The target is a phospholipase from Actinomycetota.

Target sequence: MGWALAILVAATSHLAAPPVVTNSVDDFHRLVFATPLLQFAVAAERQQPPQFDWTTDWCSAPLVGSTGRSFDFTLPCRRHDFAYRNAKRLPGEWRAPMRRKFDEQFRRDMTATCAVRPMDQKVSCRSWAEIFFRAVRIAGGP

Starting binder sequence: MDIEEVVEKISEKHKVLTDEDKKAVAKFLKAIKKYSGKDHSSFFSKFSPEYWKALNRVVDKLVRKGKPDVLKEIFDFL

Predicted starting complex, target first:
């Protein structure tokens, strides 16, 4: 909204900024790669911006079956689902190099959650992070 | 080399996995390979809690034995 002063020159601002289309890809990349994970969680809770697919089906409960004692990857999983599902909806974003970036972000997110755990849980947590990372590398698509 | 052969080869090298442990690992790897090249965003939610507990016991055993790299070594053959 910093260009609000020029809003009454509507023809130029309106035509030069179809912001929904342009901002969607930029917003997507920022949410996946540049947003701190806790801030991503707030966006996911609010489902904002609303044009994205915020659904997730594998990160809600199943990780507790492998125990919450050494890790909790619920939030990394939510961002990874978001990346996959929305890349498939954005032209040019669902490709092998992009999937690799999504998977590497997933690995970083999981590893970060391990860093704040008690020392006696860190090795187990990182072992699980490698398992999940390699699983999505093998199973995830192109 | 198929999944059972990889699991057996690496397990014999390290001598830390029981037959039940090897079965749990192989089942996981087979499921991953089955979904290879498909959208698997919901893949992990399809395993039962009992299965996750079995795999978690393998990971916990390897960590306690100072061998957390064994599963990574098995994955590297895939």
């Amino acid at each position: 909204m910093g260009w609000a002063l020029a809003i009454l020159v509507a023809a130029t601002s309106h035509l030069a900024a179809p912001p929904v289309v342009t901002n969607s890809v930029d917003d997507f990349h920022r949410l996946v790669f540049a947003t701190p994970l806790l801030q991503f969680a707030v966006a996911a809770e609010r489902q904002q911006p609303p044009q994205f697919d915020w659904t997730t089906d594998w990160c809600s409960a199943p990780l507790v079956g492998s125990t919450g004692r050494s890790f909790d990857f619920t939030l990394p999983c939510r961002r990874h689902d978001f990346a996959y599902r929305n890349a498939k909806r954005l032209p040019g974003e669902w490709r092998a190099p992009m999937r690799r970036k999504f998977d590497e972000q997933f690995r970083r997110d999981m590893t970060a959650t391990c860093a704040v755990r008690p020392m006696d849980q860190k090795v187990s947590c990182r072992s699980w992070a490698e398992i999940f990372f390699r699983a999505v590398r093998i199973a995830g698509g192109p | 080399m198929d999944i059972e052969e990889v699991v057996e080869k690496i397990s014999e090298k390290h001598k830390v996995l029981t037959d039940e442990d090897k079965k749990a690992v192989a089942k996981f790897l087979k499921a991953i390979k089955k979904y290879s090249g498909k959208d698997h965003s919901s893949f992990f939610s399809k395993f039962s809690p009992e299965y996750w507990k079995a795999l978690n016991r393998v990971v916990d055993k390897l960590v306690r034995k100072g061998k957390p790299d064994v599963l990574k070594e098995i994955f590297d053959f895939l």

All structures and binding effects described here are computed predictions, not measurements.

The first variant is I32F/G37D/K53Q. Binder I32, in helix 2, rests against target A135 and I138, loop residue G37 grazes target I138, A139 and G141, and K53 in helix 4 has no stable contact. With these substitutions, the binder likely ranks far below the starting design, which remains the running best. No reliable bound arrangement emerges, so the contacts cannot show which substitution is responsible.

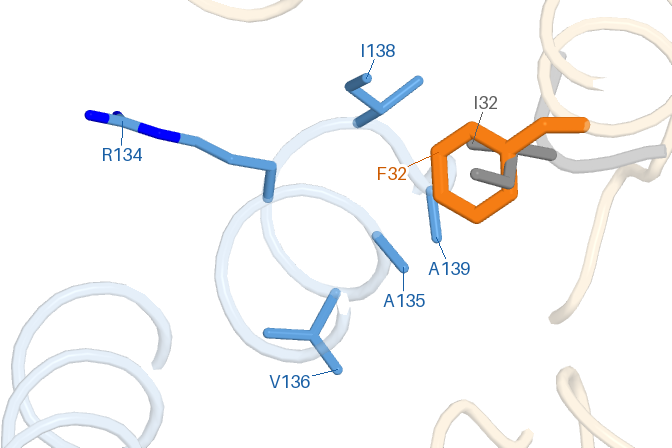
I32F near target A135 and I138, with the old side chain in gray, the new one in orange and target residues in blue. Each close-up shows one of several predicted models, with close polar atoms joined by dashes; some don't hold up in repeat predictions, and the text doesn't count them.

The next variant, K53D, reverses the charge of that noncontacting helix 4 lysine. It is predicted to make the binder bind better and is carried forward. D53 also lacks a stable partner, but binder F44 gains contact with target V136, and binder W52 with target A61. The benefit may be indirect, through electrostatics or a small adjustment of the helices.

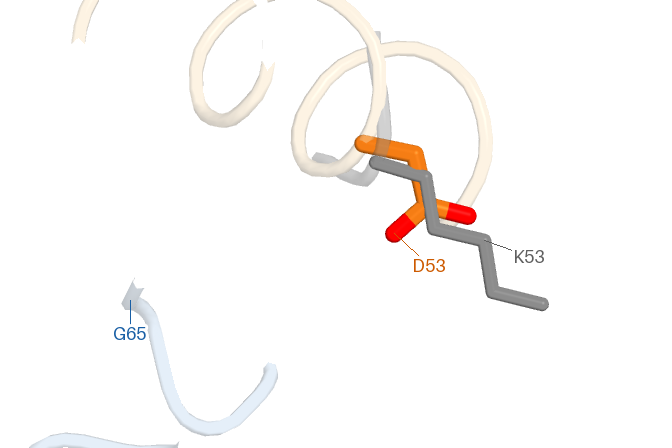
K53D, shown with target G65.

In D39A/F75A, the binder's loop aspartate originally brushes target Y84 and K88, while its helix 5 phenylalanine lies against target I131, R134 and I138. Compared with the running best, the variant shows a predicted loss of affinity and is dropped. A39 has no lasting contact, and A75 keeps only target R134. Removing the ring from two hydrophobic side chains is a plausible cause, although D39A may contribute.

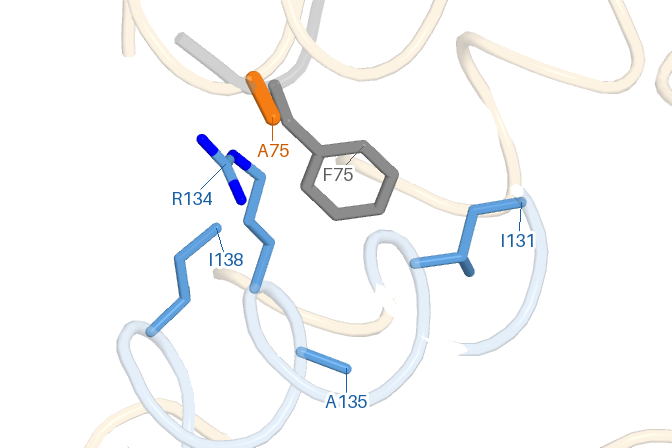
F75A, shown with target I131, R134 and I138.

K38H/D60Y replaces a loop lysine at the edge of target A139 and G140, and a helix 4 aspartate that meets target S66. With the pair in place, modeled binding falls, and neither is kept. H38 still grazes target A139, but Y60 finds no steady partner, and binder N56 loses its hydrogen bond to the target G65 backbone. The bulky tyrosine may fit poorly beside this target loop.

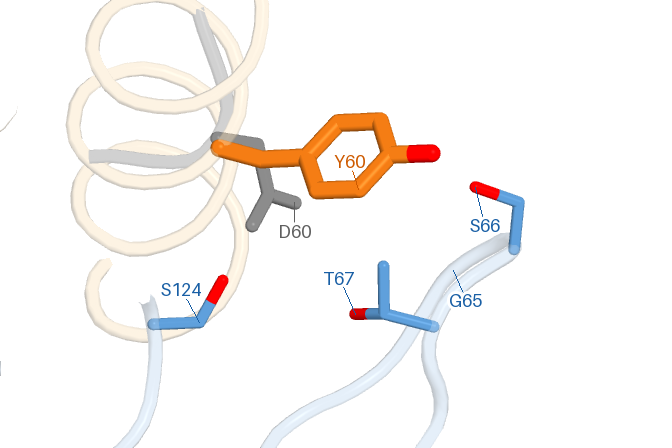
D60Y, shown with target G65, S66, T67 and S124.

W52Q alters a helix 4 tryptophan that spans target A61, P62, V64, W128 and F132. Predicted target engagement is reduced relative to the running best, so W52 stays. The glutamine holds none of these contacts, and binder F44 and N56 lose some of theirs. A smaller, polar side chain probably cannot cover this hydrophobic surface as the indole does.

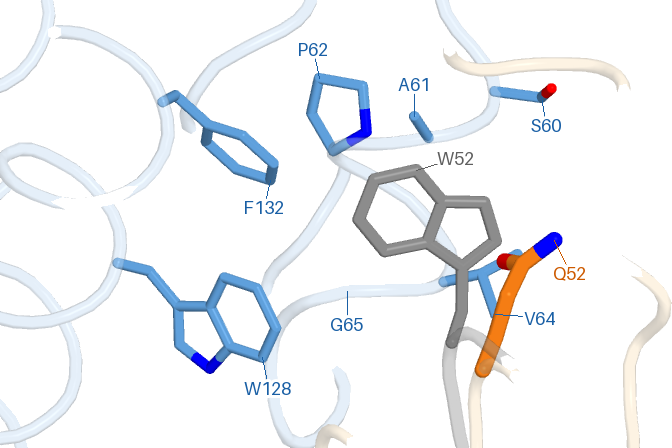
W52Q, shown with target P62, V64, W128 and F132.

In S36A/S42N/F44W, loop residue S36 originally hydrogen-bonds to the target I138 backbone. In binder helix 3, S42 skims target D57, and F44 sits against target C59, F132, A135 and V136. The prediction is no real difference in affinity, and the running best is unchanged. A36 touches target I138 without the hydrogen bond, N42 stays peripheral, and W44 retains target F132 and V136. A larger aromatic seems tolerated here, though opposing effects could cancel.

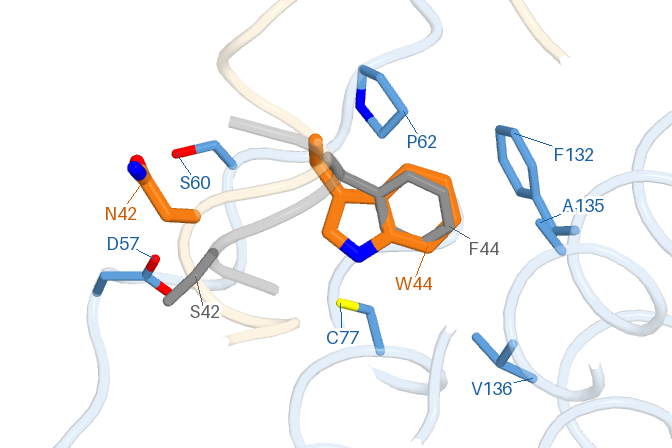
F44W and S42N, shown with target D57, F132, A135 and V136.

D39V/H40S/P68L changes two loop residues and one in helix 5. Binder D39 lightly contacts target Y84 and K88, H40 leans on target Y84 and V136, and P68 meets target V123. With these substitutions, the binder likely ranks above the running best, and all three are carried forward.

The binder settles into a shifted pose. S40 nestles against target H80, D81 and Y84 and hydrogen-bonds to D81, while L68 meets target S127 and V39 only grazes target Y84. Binder S36 adds hydrogen bonds to the backbone of target A135 and V136, and binder F28 reaches target F132. A small hydroxyl side chain at position 40 may let the loop seat more closely, but no substitution is tested alone.

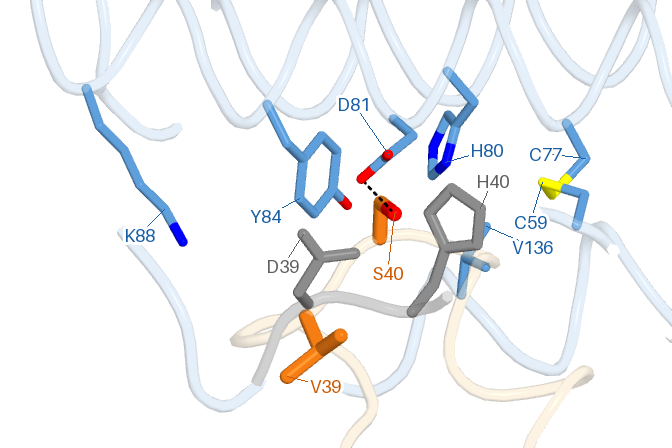
H40S and D39V, shown with target H80, D81, Y84 and K88.

In S41E/W52I/L71F, the helix 3 serine originally hydrogen-bonds to target H80 through both backbone and side chain, and touches target F106. Binder W52 covers target W128 and F132, and L71 in helix 5 contacts target I131. The combination is predicted to bind far worse and is discarded. The pose moves, leaving E41 at the fringe of target D57 and W58, I52 on target V64, and F71 still on target I131. Losing the H80 bonds and the aromatic packing could both matter.

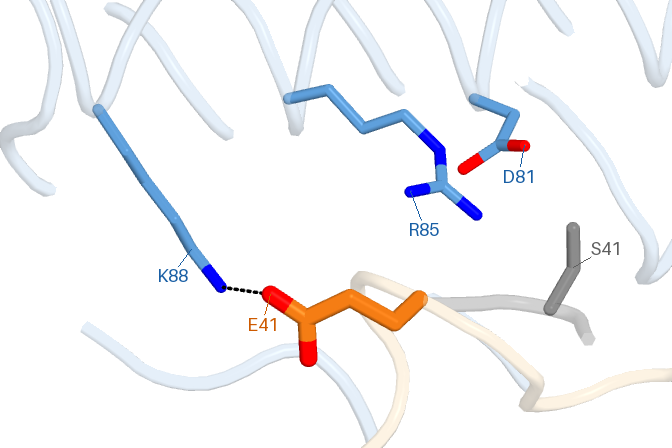
S41E with target D81, R85 and K88, with the old binder superimposed on the new pose.

S41K changes only that serine, which lies against target H80 and F106. Compared with the running best, this variant shows a large predicted loss of affinity, and S41 is retained. The binder shifts, K41 lies against target D57, and binder S36 loses its bonds to target A135 and V136. Long side chains of either charge now accompany displacement, suggesting that the site lacks room for them.

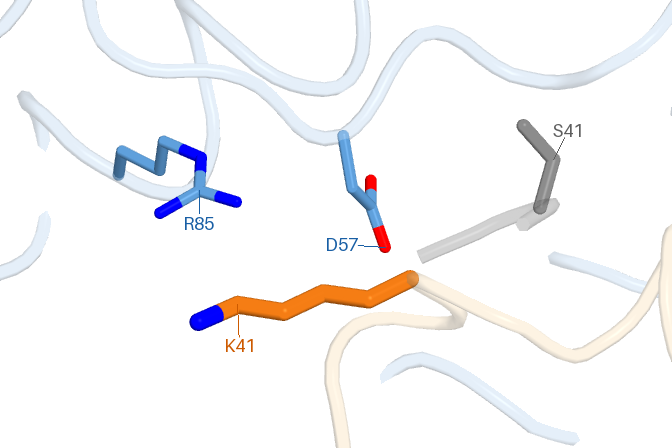
S41K with target D57 and R85, with the old binder superimposed on the new pose.

K72E/F75L alters helix 5, where K72 just reaches target R134 and F75 lies across target I131 and R134. With both in place, computed binding falls sharply, and the pair is dropped. E72 forms no stable contact despite a charge complementary to the arginine, and L75 keeps only target R134. Binder S36 again loses its bonds to target A135 and V136. Leucine may be too small to replace the ring, though the charge reversal could share responsibility.

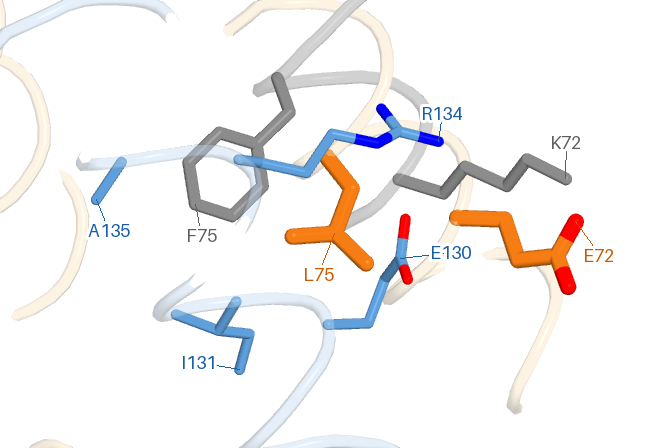
F75L and K72E, shown with target E130, I131 and R134.

D76Y replaces the helix 5 aspartate that forms a salt bridge with target R134. Modeled engagement is reduced relative to the running best, so D76 stays. Y76 has no persistent contact, and binder F28 loses touch with target F132. The missing charge pair is the simplest explanation.

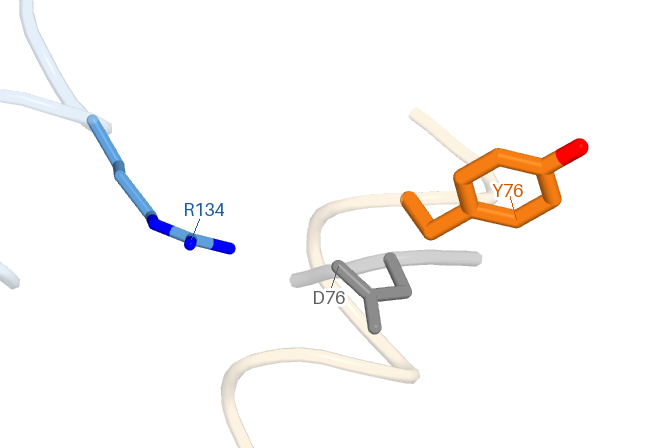
D76Y, shown with target R134.

In G37D/S40E/F43M, the loop glycine originally lies loosely among target W94, R99, V136, I138, G141 and P142. Binder S40 hydrogen-bonds to target D81, and F43 in helix 3 grazes target A135. The expected result is a large loss in affinity, and the variant is set aside. E40 forms a salt bridge with target R85 but sits close to the like charge of target D81. D37 only brushes target K88, M43 has no steady partner, and binder S36 loses its bonds to the target backbone. Charge repulsion and crowding of the loop are both plausible causes.

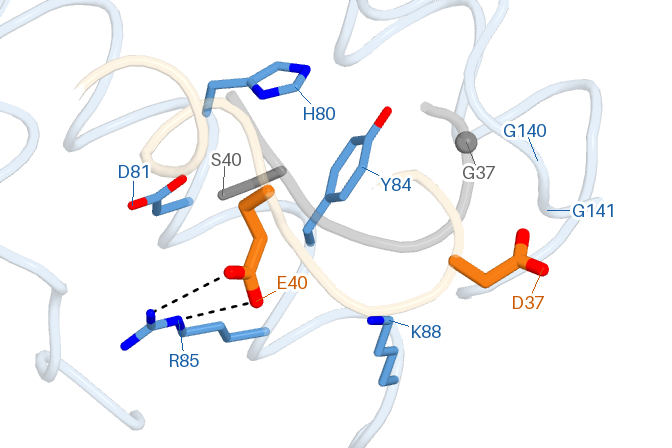
S40E and G37D, shown with target D81, Y84, R85 and K88.

F44N replaces the helix 3 ring that now sits among target F106, F132 and A135. With F44N, the binder likely ranks far below the running best, and F44 is kept. In a shifted pose, N44 hydrogen-bonds to the target S60 backbone and touches target P62, while binder S36 loses its bonds to the target backbone. The new polar contact apparently cannot make up for vacating the hydrophobic pocket.

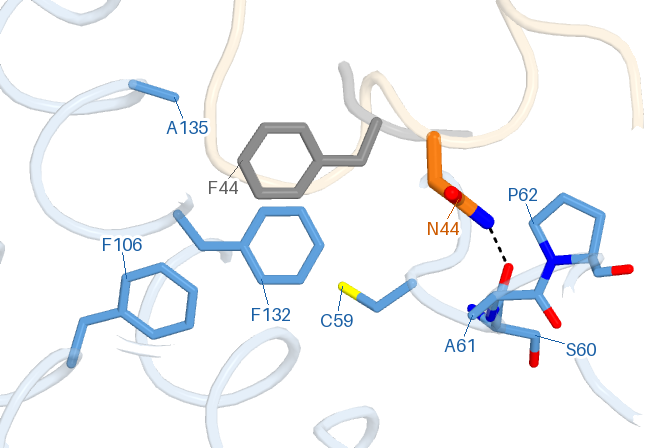
F44N, shown with target S60, P62, F106 and F132.

F44Y/L55F/K72Q changes the same phenylalanine, the helix 4 leucine resting on target W128, and the lysine at the edge of target R134. The set is predicted to make binding far worse and is not adopted. The binder cannot be placed with confidence, so no contacts explain the result. Burying a tyrosine hydroxyl or crowding target W128 might be costly.

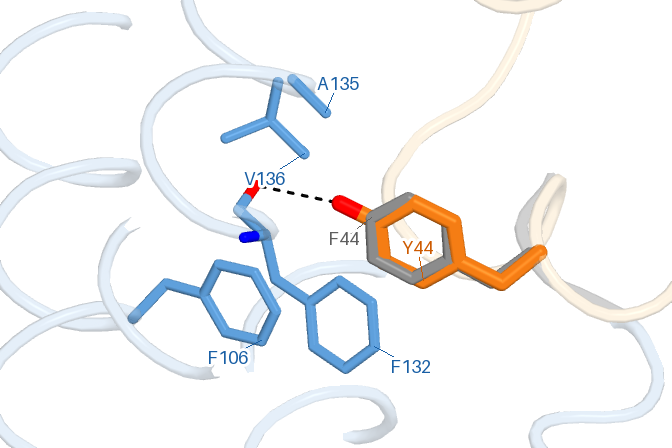
F44Y, shown with target F106, F132, A135 and V136.

F75A, now on its own, removes the helix 5 ring from target I131 and R134. Compared with the running best, the binder shows a large computed loss of affinity, and F75 remains. No dependable pose is found. Together with the earlier alanine and leucine variants, this suggests that a broad hydrophobic side chain here helps anchor the binder on the target helix.

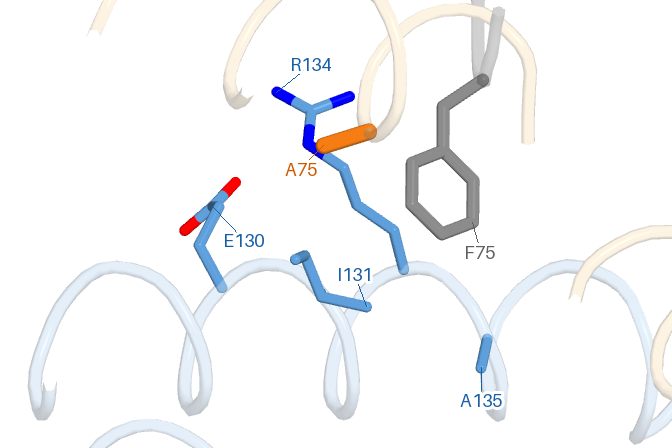
F75A, shown with target E130, I131, R134 and A135.

S41G removes the side chain that hydrogen-bonds to target H80 and touches target F106. With glycine in place, predicted binding falls, though less than with lysine, and the serine is retained. G41 preserves the backbone hydrogen bond to target H80 but loses the side-chain bond and the packing. Small size alone therefore seems insufficient, and glycine may also loosen helix 3.

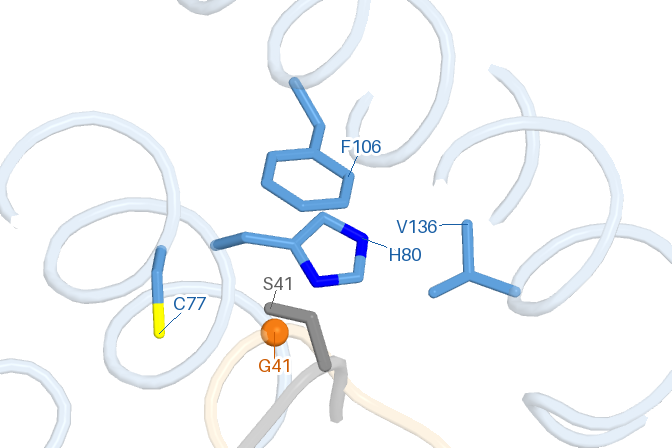
S41G, shown with target C77, H80 and F106.

In S45N/K72L, the helix 3 serine originally hydrogen-bonds to the target W58 backbone, and the helix 5 lysine makes only glancing contact with target R134. The prediction is a gain in affinity, and both substitutions are carried forward. N45 hydrogen-bonds to the backbone of target D57, W58 and S60 and rests against target C59 and S60. L72 lies along target E130 and R134. Binder S36 adds a bond to the target R137 backbone, although binder F28 leaves target I131 and F132. An amide can both donate and accept hydrogen bonds, which may suit the exposed loop backbone, while leucine removes a positive charge near the arginine. Their separate contributions are unresolved.

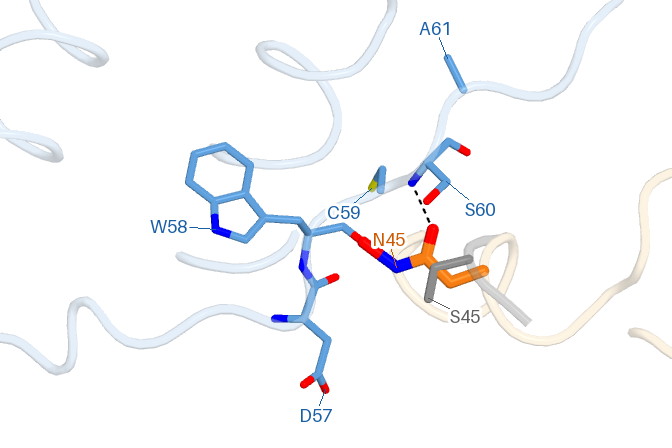
S45N, shown with target D57, W58, C59 and S60.

The best design overall carries D39V/H40S/S45N/K53D/P68L/K72L. It is predicted to bind far better than the starting binder, and its interface is modeled with confidence.

Final binder sequence: MDIEEVVEKISEKHKVLTDEDKKAVAKFLKAIKKYSGKVSSSFFNKFSPEYWDALNRVVDKLVRKGKLDVLLEIFDFL

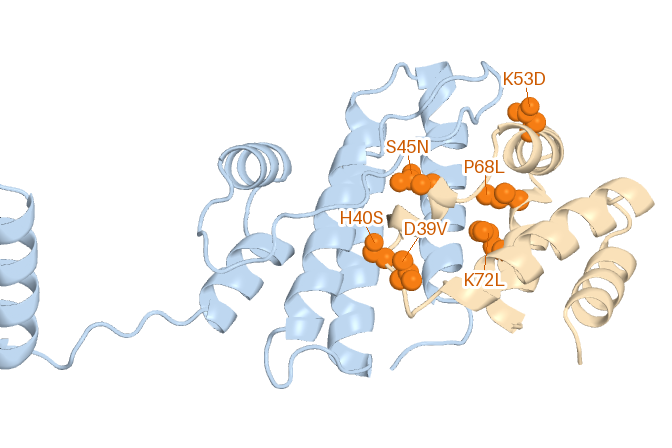
The final complex, with the target in pale blue, the binder in pale orange and side chains that differ from the start as orange spheres.

The predictions favor a binder that covers the target's hydrophobic surface from W128 to I138 with large nonpolar side chains. Binder F44, W52 and F75 have the clearest support, since a smaller or polar replacement at each alone lowers predicted binding. Binder I32, L55, V59 and L71 add aliphatic packing around them. At target R134, the models favor an acidic partner at binder position 76, and the best design has leucine at 72. Aspartate is preferred over lysine at binder position 53, without a direct contact to explain it.

On the polar side of the interface, the predictions favor compact hydrogen-bonding residues: binder S36 against the target backbone from A135 to I138, S40 at target D81, S41 at target H80, and N45 along the target loop from D57 to S60. Of these, only S41 is tested by single substitutions. The predictions disfavor long charged side chains or glycine at binder position 41, loss of the aromatic anchors, and removal of the salt bridge to target R134. Acidic residues at binder positions 37 and 40 are also suspect, although that evidence comes only from combined substitutions.